Designing a minibinder against a Flavobacteriaceae DUF2147 protein

How does a small helical protein grip a loop made largely of leucine and phenylalanine? Those side chains offer greasy surface to bury, but the loop's backbone is polar, and the strands beside it carry tyrosines and positively charged residues. That is the problem posed by this site on a DUF2147 domain-containing protein from Flavobacteriaceae.

The target sequence: MKKIAVYLVLSAFVSVLFPQTKADKIIGEYWTETKEGKIEIFKKDNKYFGKIMWRKDARLDTENPDENLRDRSVIGVVFMKDFVFKKDKWVGGEVYSIENGGTYSGKMWLENNDDTLKMRGYLGLSLFGKTATFTRVE

The starting binder, 74 residues long: MKKYTKEEMDEIIEEVYEAMLGYPELFNEMVQYLKKKYSDYLSEDNDDLTPEQKQKVVNVVLEYKEKLKKLQNQ

Here is the predicted structure of the unmutated complex.
């Protein structure tokens, strides 16, 4: 009884609290490749976003083209916006770079049993871009 | 025409792309040329190309690398 009840509660908890759709598998926290930054992927209005949660080198958003945003901390910036899930990838989104103030087209996908997040930022064609690698925080 | 491995083709594309970030007009010219010439299989978010298709793209990228060198030497 007690083991079964605990298992059923945990099973119900897992089914309710963890993503049940393929699209929601991307939700969570991820380390940058060097582990000098951490991001959170979250869902809002059926689209997916990425936010800077922590950086070793915390700084202001000085390269932002909008002068009114240059004094904000980069921590908390939603730098990935409006991704939609399509054919096992998150596509159609935009990626903002705090390094140069540029905005790029983006697509994301998961690898390594959903533990590795790949994000490609590109201009014009996805061939012309760079791919960043993130690893899931436990 | 030299044939490249998949890894070599990816490196060529990335290197030229990064070098062209300082030359947006030339970069946009290359992108529009590629979209027009290879519209049958090349789209904005599709990079799922066969090795033959990617080699054709790399050939254009290398032509634009030469154009970039001429601009840099002026």
């Amino acid at each position: 009884m007690k083991k079964i009840a605990v298992y059923l509660v945990l099973s119900a908890f897992v089914s309710v609290l963890f993503p049940q759709t393929k699209a929601d598998k991307i939700i969570g926290e991820y380390w940058t490749e060097t582990k000098e930054g951490k991001i959170e992927i979250f869902k809002k209005d059926n689209k997916y976003f990425g936010k800077i949660m922590w950086r070793k080198d915390a700084r202001l958003d000085t390269e932002n083209p909008d002068e009114n945003l240059r004094d904000r901390s980069v921590i908390g910036v939603v730098f990935m916006k409006d991704f939609v899930f399509k054919k096992d990838k998150w596509v159609g989104g935009e990626v903002y770079s705090i390094e140069n103030g540029g905005t790029y087209s983006g697509k994301m996908w998961l690898e390594n049993n959903d533990d590795t997040l790949k994000m490609r930022g590109y201009l014009g064609l996805s061939l012309f871009g760079k791919t960043a690698t993130f690893t899931r925080v436990e | 025409m030299k044939k490249y491995t998949k890894e070599e083709m990816d490196e060529i594309i990335e290197e030229v792309y990064e070098a062209m970030l300082g030359y947006p007009e030339l970069f946009n010219e290359m992108v529009q040329y590629l979209k027009k010439k290879y519209s049958d299989y090349l789209s904005e978010d599709n990079d799922d190309l066969t090795p033959e298709q990617k080699q054709k793209v790399v050939n254009v990228v290398l032509e634009y690398k030469e154009k970039l060198k001429k601009l840099q030497n002026q």

All the structures and outcomes here come from computer models, so experiments could tell a different story.

The target loop runs from L123 to F128. In the starting model, the binder surrounds target F128 with I13 and Y17 from helix 1, F27, M30, V31 and L34 from helix 2, and V61 from helix 3. The binder loop between helices 2 and 3 meets target L125, S126, L127, K107 and R120. Each variant is compared with the parent, the best design so far, and every substitution is in the binder.

1. With V31T+E44Y, the modelled interface deteriorates. V31, on helix 2, rests against target G124, L125 and F128, whereas threonine reaches only F128. In the binder loop, Y44 keeps the backbone hydrogen bond to target S126 and adds contact with Y122. Trading a methyl for a hydroxyl beside the greasy loop may be the cost, though the two substitutions cannot be separated.

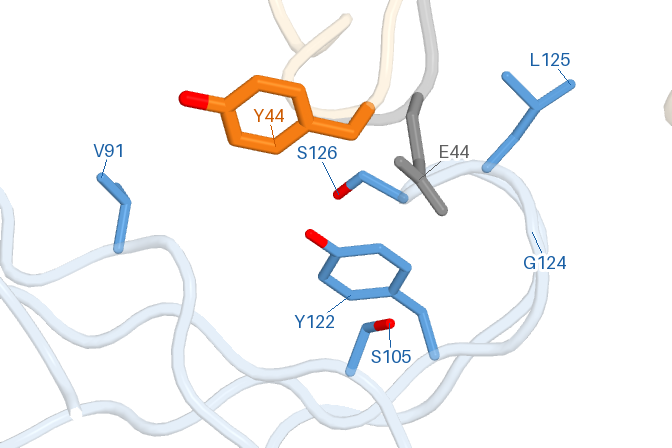
E44Y near target Y122 and S126, with the old side chain in gray, the new one in orange and target residues in blue. These views use one predicted model apiece and draw its polar contacts as dashes; only those that persist from model to model count as bonds in the text.

2. Y17P+E44D comes out behind in the prediction. The Y17 ring on helix 1 spans target L123, F128 and G129. Proline retains only F128, and neighboring binder E18 stops lying against target K130. D44 preserves the backbone bond to S126. Lost ring surface and proline's tendency to distort helices are plausible causes, but the shorter acid could contribute.

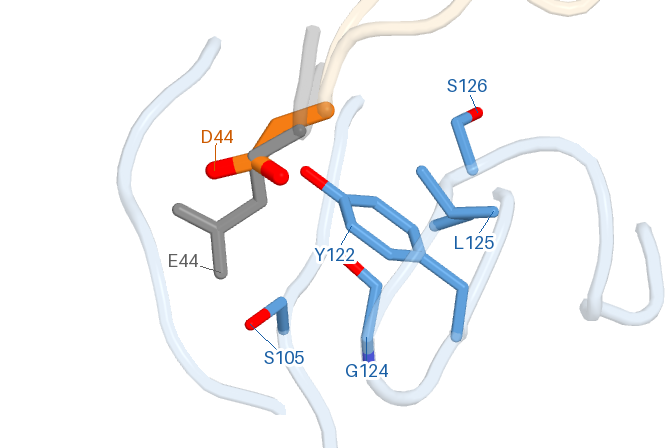
E44D beside target S105, Y122 and the G124 to S126 stretch.

3. F27M+V61L is predicted to be strongly deleterious. In the parent, F27 on helix 2 covers target L123 and F128, while V61 on helix 3 also meets F128. The variant cannot be placed reliably on the target, so there are no new contacts to interpret. Both replacements are hydrophobic, which suggests that shape matters around F128 too.

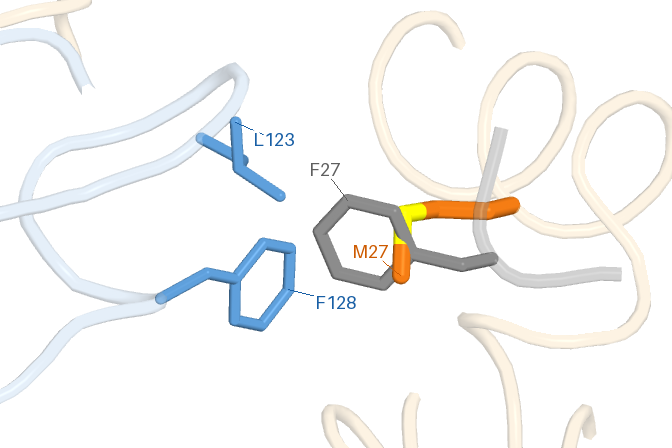
F27M with target L123 and F128.

4. I13F+E18P falls far behind in the prediction. Both positions are on helix 1. F13 still touches target F128, as the isoleucine does, but P18 gives up the glutamate's salt bridge and side-chain contact with K130. Proline also lacks the amide hydrogen that a helix uses for hydrogen bonding. A disturbed helix, a lost charge pair or crowding by the larger ring could each be responsible.

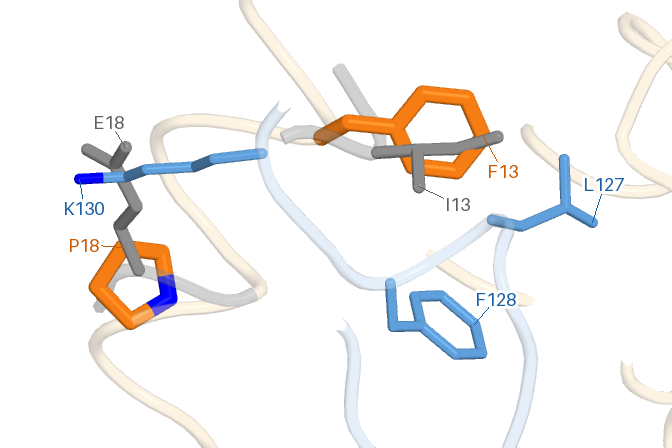
I13F+E18P facing target L127, F128 and K130.

5. D45N is predicted to be neutral. This loop aspartate makes a hydrogen bond to target K107 involving backbone, and the asparagine bonds to Y122 instead. Binder D47 also loses touch with target L127. One polar contact appears to stand in for another, so the parent stays.

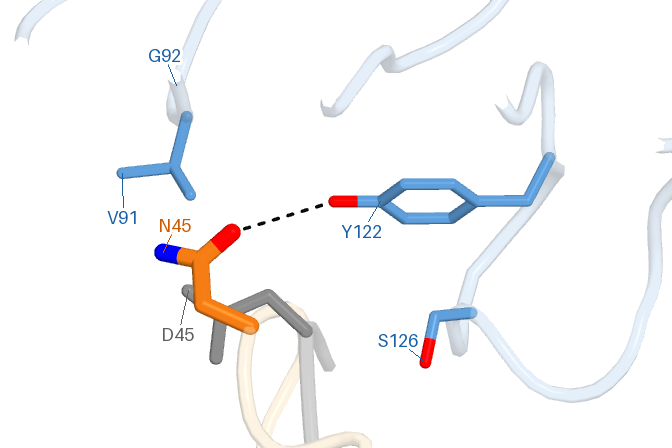
D45N near target V91, G92, Y122 and S126.

6. E18D+L21V leaves the modelled interface essentially unchanged. On helix 1, the shorter D18 keeps the salt bridge to target K130 but no longer lies along its side chain, and binder E14 also pairs with that lysine. L21 only grazes target L123, and V21 has no lasting contact. K130 seems able to accept more than one arrangement of nearby acids.

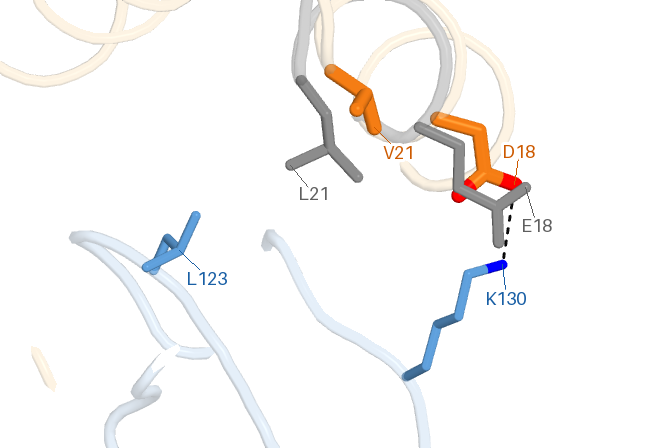
E18D+L21V alongside target L123 and K130.

7. The modelled interface deteriorates sharply with V31A+K35N. In the parent, these helix 2 residues both contact target L125, with V31 also reaching G124 and F128. The variant has no dependable binding arrangement. Lysine's long hydrocarbon stem can cover a leucine, so shortening both side chains probably strips away useful nonpolar surface.

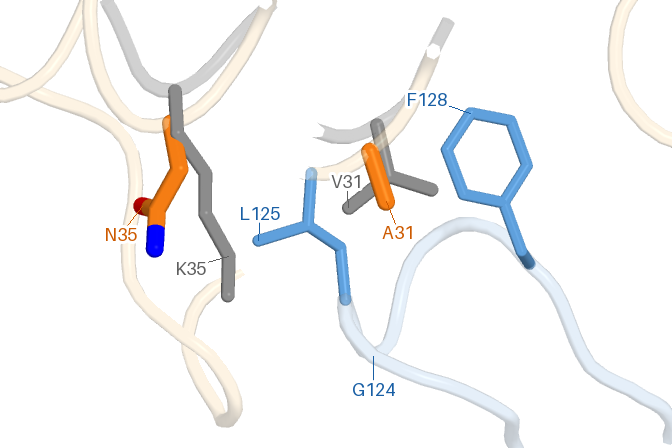
V31A+K35N next to target G124, L125 and F128.

8. S43Y comes out level with the parent in the prediction. Serine and tyrosine alike merely brush target L125 from this loop position. Nearby, binder E44 gains contact with target Y122 while D47 loses contact with L127. The added ring apparently finds little to bury, and it is not kept.

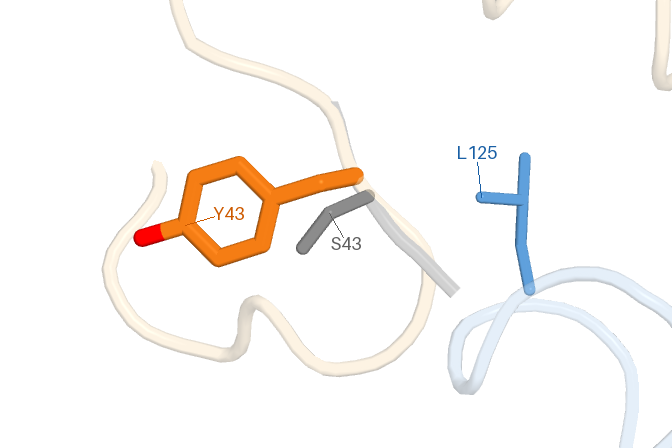
S43Y beside target L125.

9. F27W is predicted to be highly deleterious. Phenylalanine contacts both target L123 and F128, but tryptophan holds only F128, which binder V57 now touches as well. As a lone substitution, this shows that position 27 is sensitive. The fused rings may be too bulky to sit properly against both target residues.

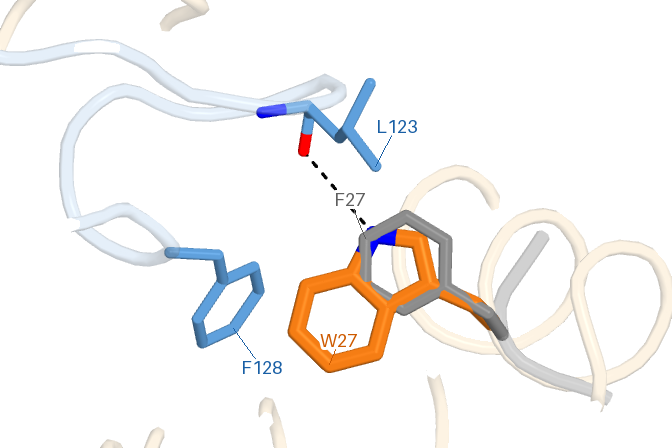
F27W with target L123 and F128.

10. For Y17M+N46L, the modelled interface deteriorates. Methionine keeps target F128 but loses the tyrosine's contacts with L123 and G129. Loop position 46 only skims S126 with either side chain. Binder D47 and L49 both let go of target L127, and a new salt bridge from E14 to K130 does not make up the difference. As with proline, the missing flat ring at 17 is a likely factor, though it is not isolated.

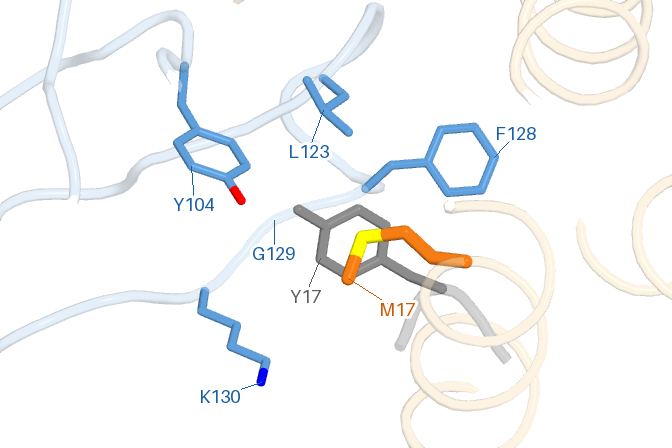
Y17M among target Y104, L123, F128, G129 and K130.

11. F27A+K54M ends up behind the parent in the prediction. Alanine loses the ring's contacts with target L123 and F128. On helix 3, M54 settles against L127, which the lysine hardly reaches. The binder loop also shifts: D45 trades its hydrogen bond to target K107 for a salt bridge, N46 engages S126 and L127, and D47 leaves L127. These gains seem insufficient to offset the gap at 27.

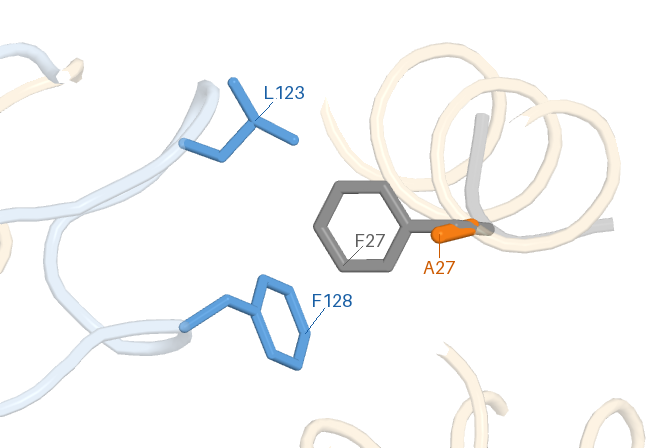
F27A opposite target L123 and F128.

12. I13D+M30V is predicted to be severely deleterious. I13 on helix 1 and M30 on helix 2 both line the pocket for target F128, and the variant yields no trustworthy model of the complex. Burying a charged aspartate would be costly, while valine is shorter than methionine and less suited to a helix. Either could undo the pocket.

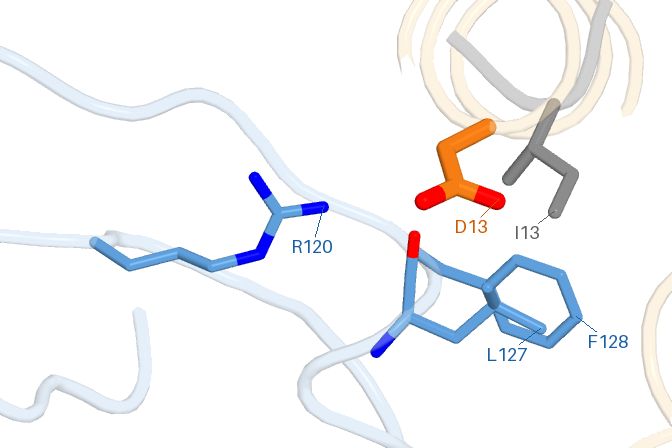
I13D near target R120, L127 and F128.

13. M30E+D47E also comes out far behind in the prediction. In the parent, M30 touches target F128, and loop residue D47 forms salt bridges with K107 and R120 while contacting L127. Again, the binder's position on the target is too uncertain to read. D47E preserves charge, so the acid introduced at hydrophobic position 30 is the likelier culprit, although that remains an inference.

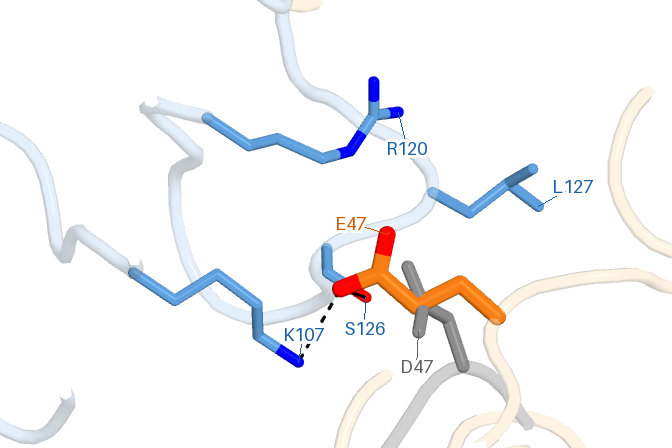
D47E near target K107, R120, S126 and L127.

14. With F27H, the modelled interface improves. Histidine keeps the contacts with target L123 and F128 and adds a hydrogen bond to the L123 backbone, which phenylalanine's side chain cannot make. Binder E44 now lies against target Y122, hydrogen bonds to it and bonds further with S126, while D45 loses its hydrogen bond to K107 and D47 its contact with L127. A compact ring with a polar edge seems to suit both the side chains and the backbone of the target loop. This variant becomes the parent.

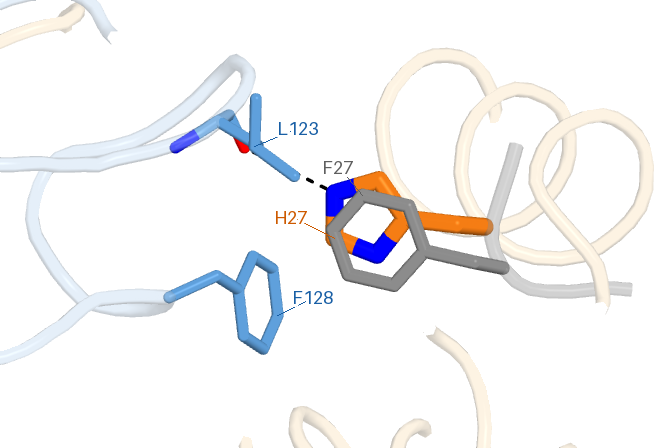
F27H with target L123 and F128.

15. D47S is predicted to be neutral. In the new parent, D47 forms salt bridges with target K89 and K107, whereas serine makes no persistent contact. These charge pairs may be worth little because water competes for them, or because binder D45 now pairs with K107 as well. The parent keeps its aspartate.

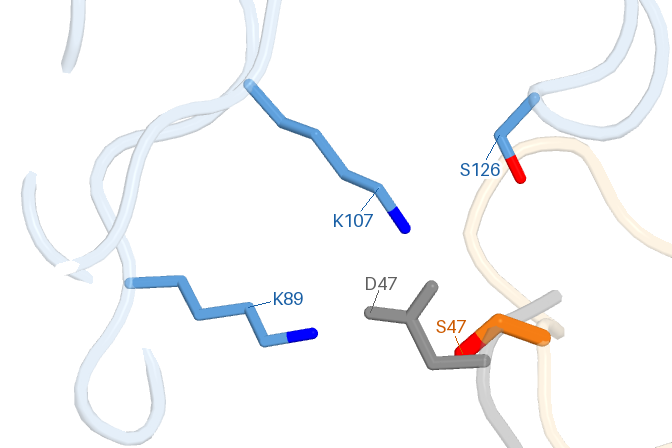
D47S near target K89, K107 and S126.

16. L49M makes no appreciable difference to the modelled interface. The loop leucine rests on target L127, which methionine only just reaches. Binder D47 regains contact with L127, N46 releases S126 and L127, and D45 swaps its K107 salt bridge for a hydrogen bond. The binder loop appears to have several comparable arrangements, and L49 stays.

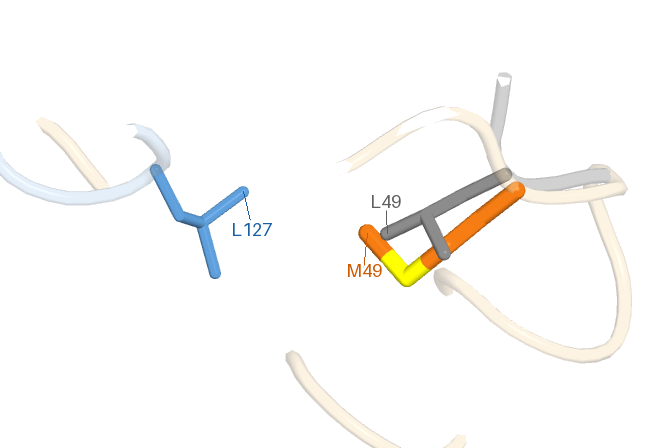
L49M beside target L127.

17. Y17F+Y41F comes out ahead in the prediction. F17 retains the tyrosine's contacts with target L123, F128 and G129 and extends them to Y104 and K130. Loop position 41 has no sustained target contact before or after. Removing the hydroxyl at 17 may let the ring nestle more closely, but an indirect effect from F41 cannot be excluded. Both substitutions pass into the parent.

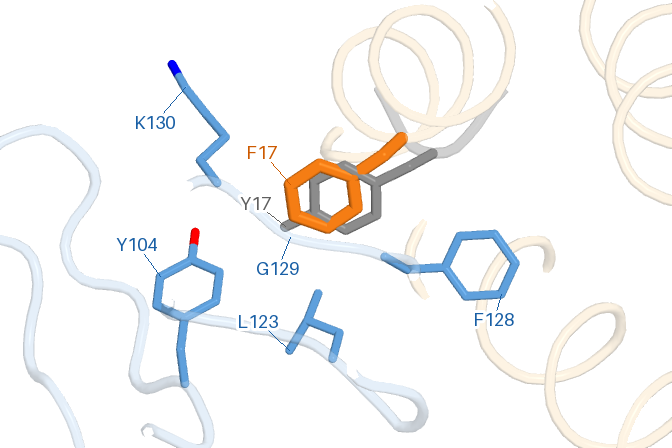
Y17F among target Y104, L123, F128, G129 and K130.

18. H27Y+E44D is predicted to be deleterious. Like histidine, Y27 contacts target L123 and F128 and bonds to the L123 backbone. D44 keeps the backbone-to-backbone bond with S126 but loses the other bond there and all contact with Y122, while binder N46 leaves L127. The shorter acid's reach may explain the decline, though the larger ring at 27 could also carry a cost.

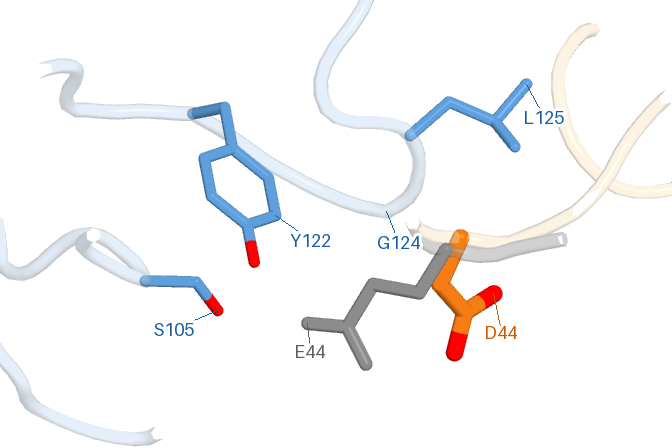
E44D beside target S105, Y122, G124 and L125.

The best design overall is variant 17, which carries Y17F+F27H+Y41F. It comes out ahead of the starting binder in the prediction, and its interface is modelled with confidence.

The final sequence: MKKYTKEEMDEIIEEVFEAMLGYPELHNEMVQYLKKKYSDFLSEDNDDLTPEQKQKVVNVVLEYKEKLKKLQNQ

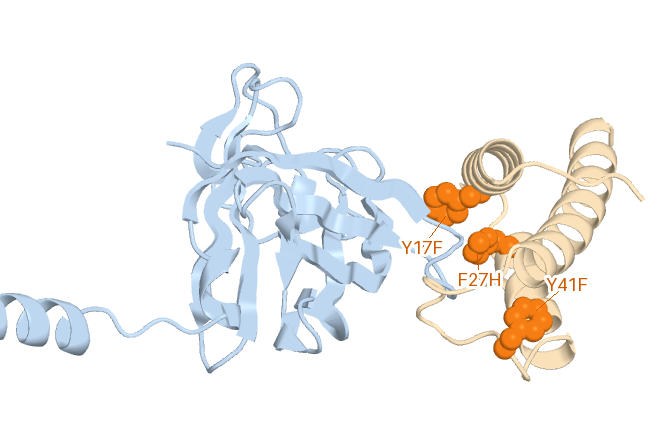
The whole final complex, with the target in pale blue, the binder in pale orange and side chains that differ from the start as orange spheres.

The predictions favor, above all, a fitted hydrophobic pocket for target F128, lined by binder I13, F17, M30, V31, L34 and V61, with V31, L34 and K35 covering target L125. Position 17 does best with a flat aromatic ring, and position 27 with histidine, which combines a small ring with a hydrogen bond to the target backbone.

Around that pocket, the models favor glutamate at 44, long enough to reach target Y122, and an acid near K130, supplied here by E18. Binder positions 43, 45, 47 and 49 each tolerate a replacement, so even the salt bridges from D47 look optional.

The predictions argue against tryptophan at 27. They also warn against acids at 13 or 30, prolines within helix 1, and smaller or more polar residues at 31, although these were all tested alongside other substitutions.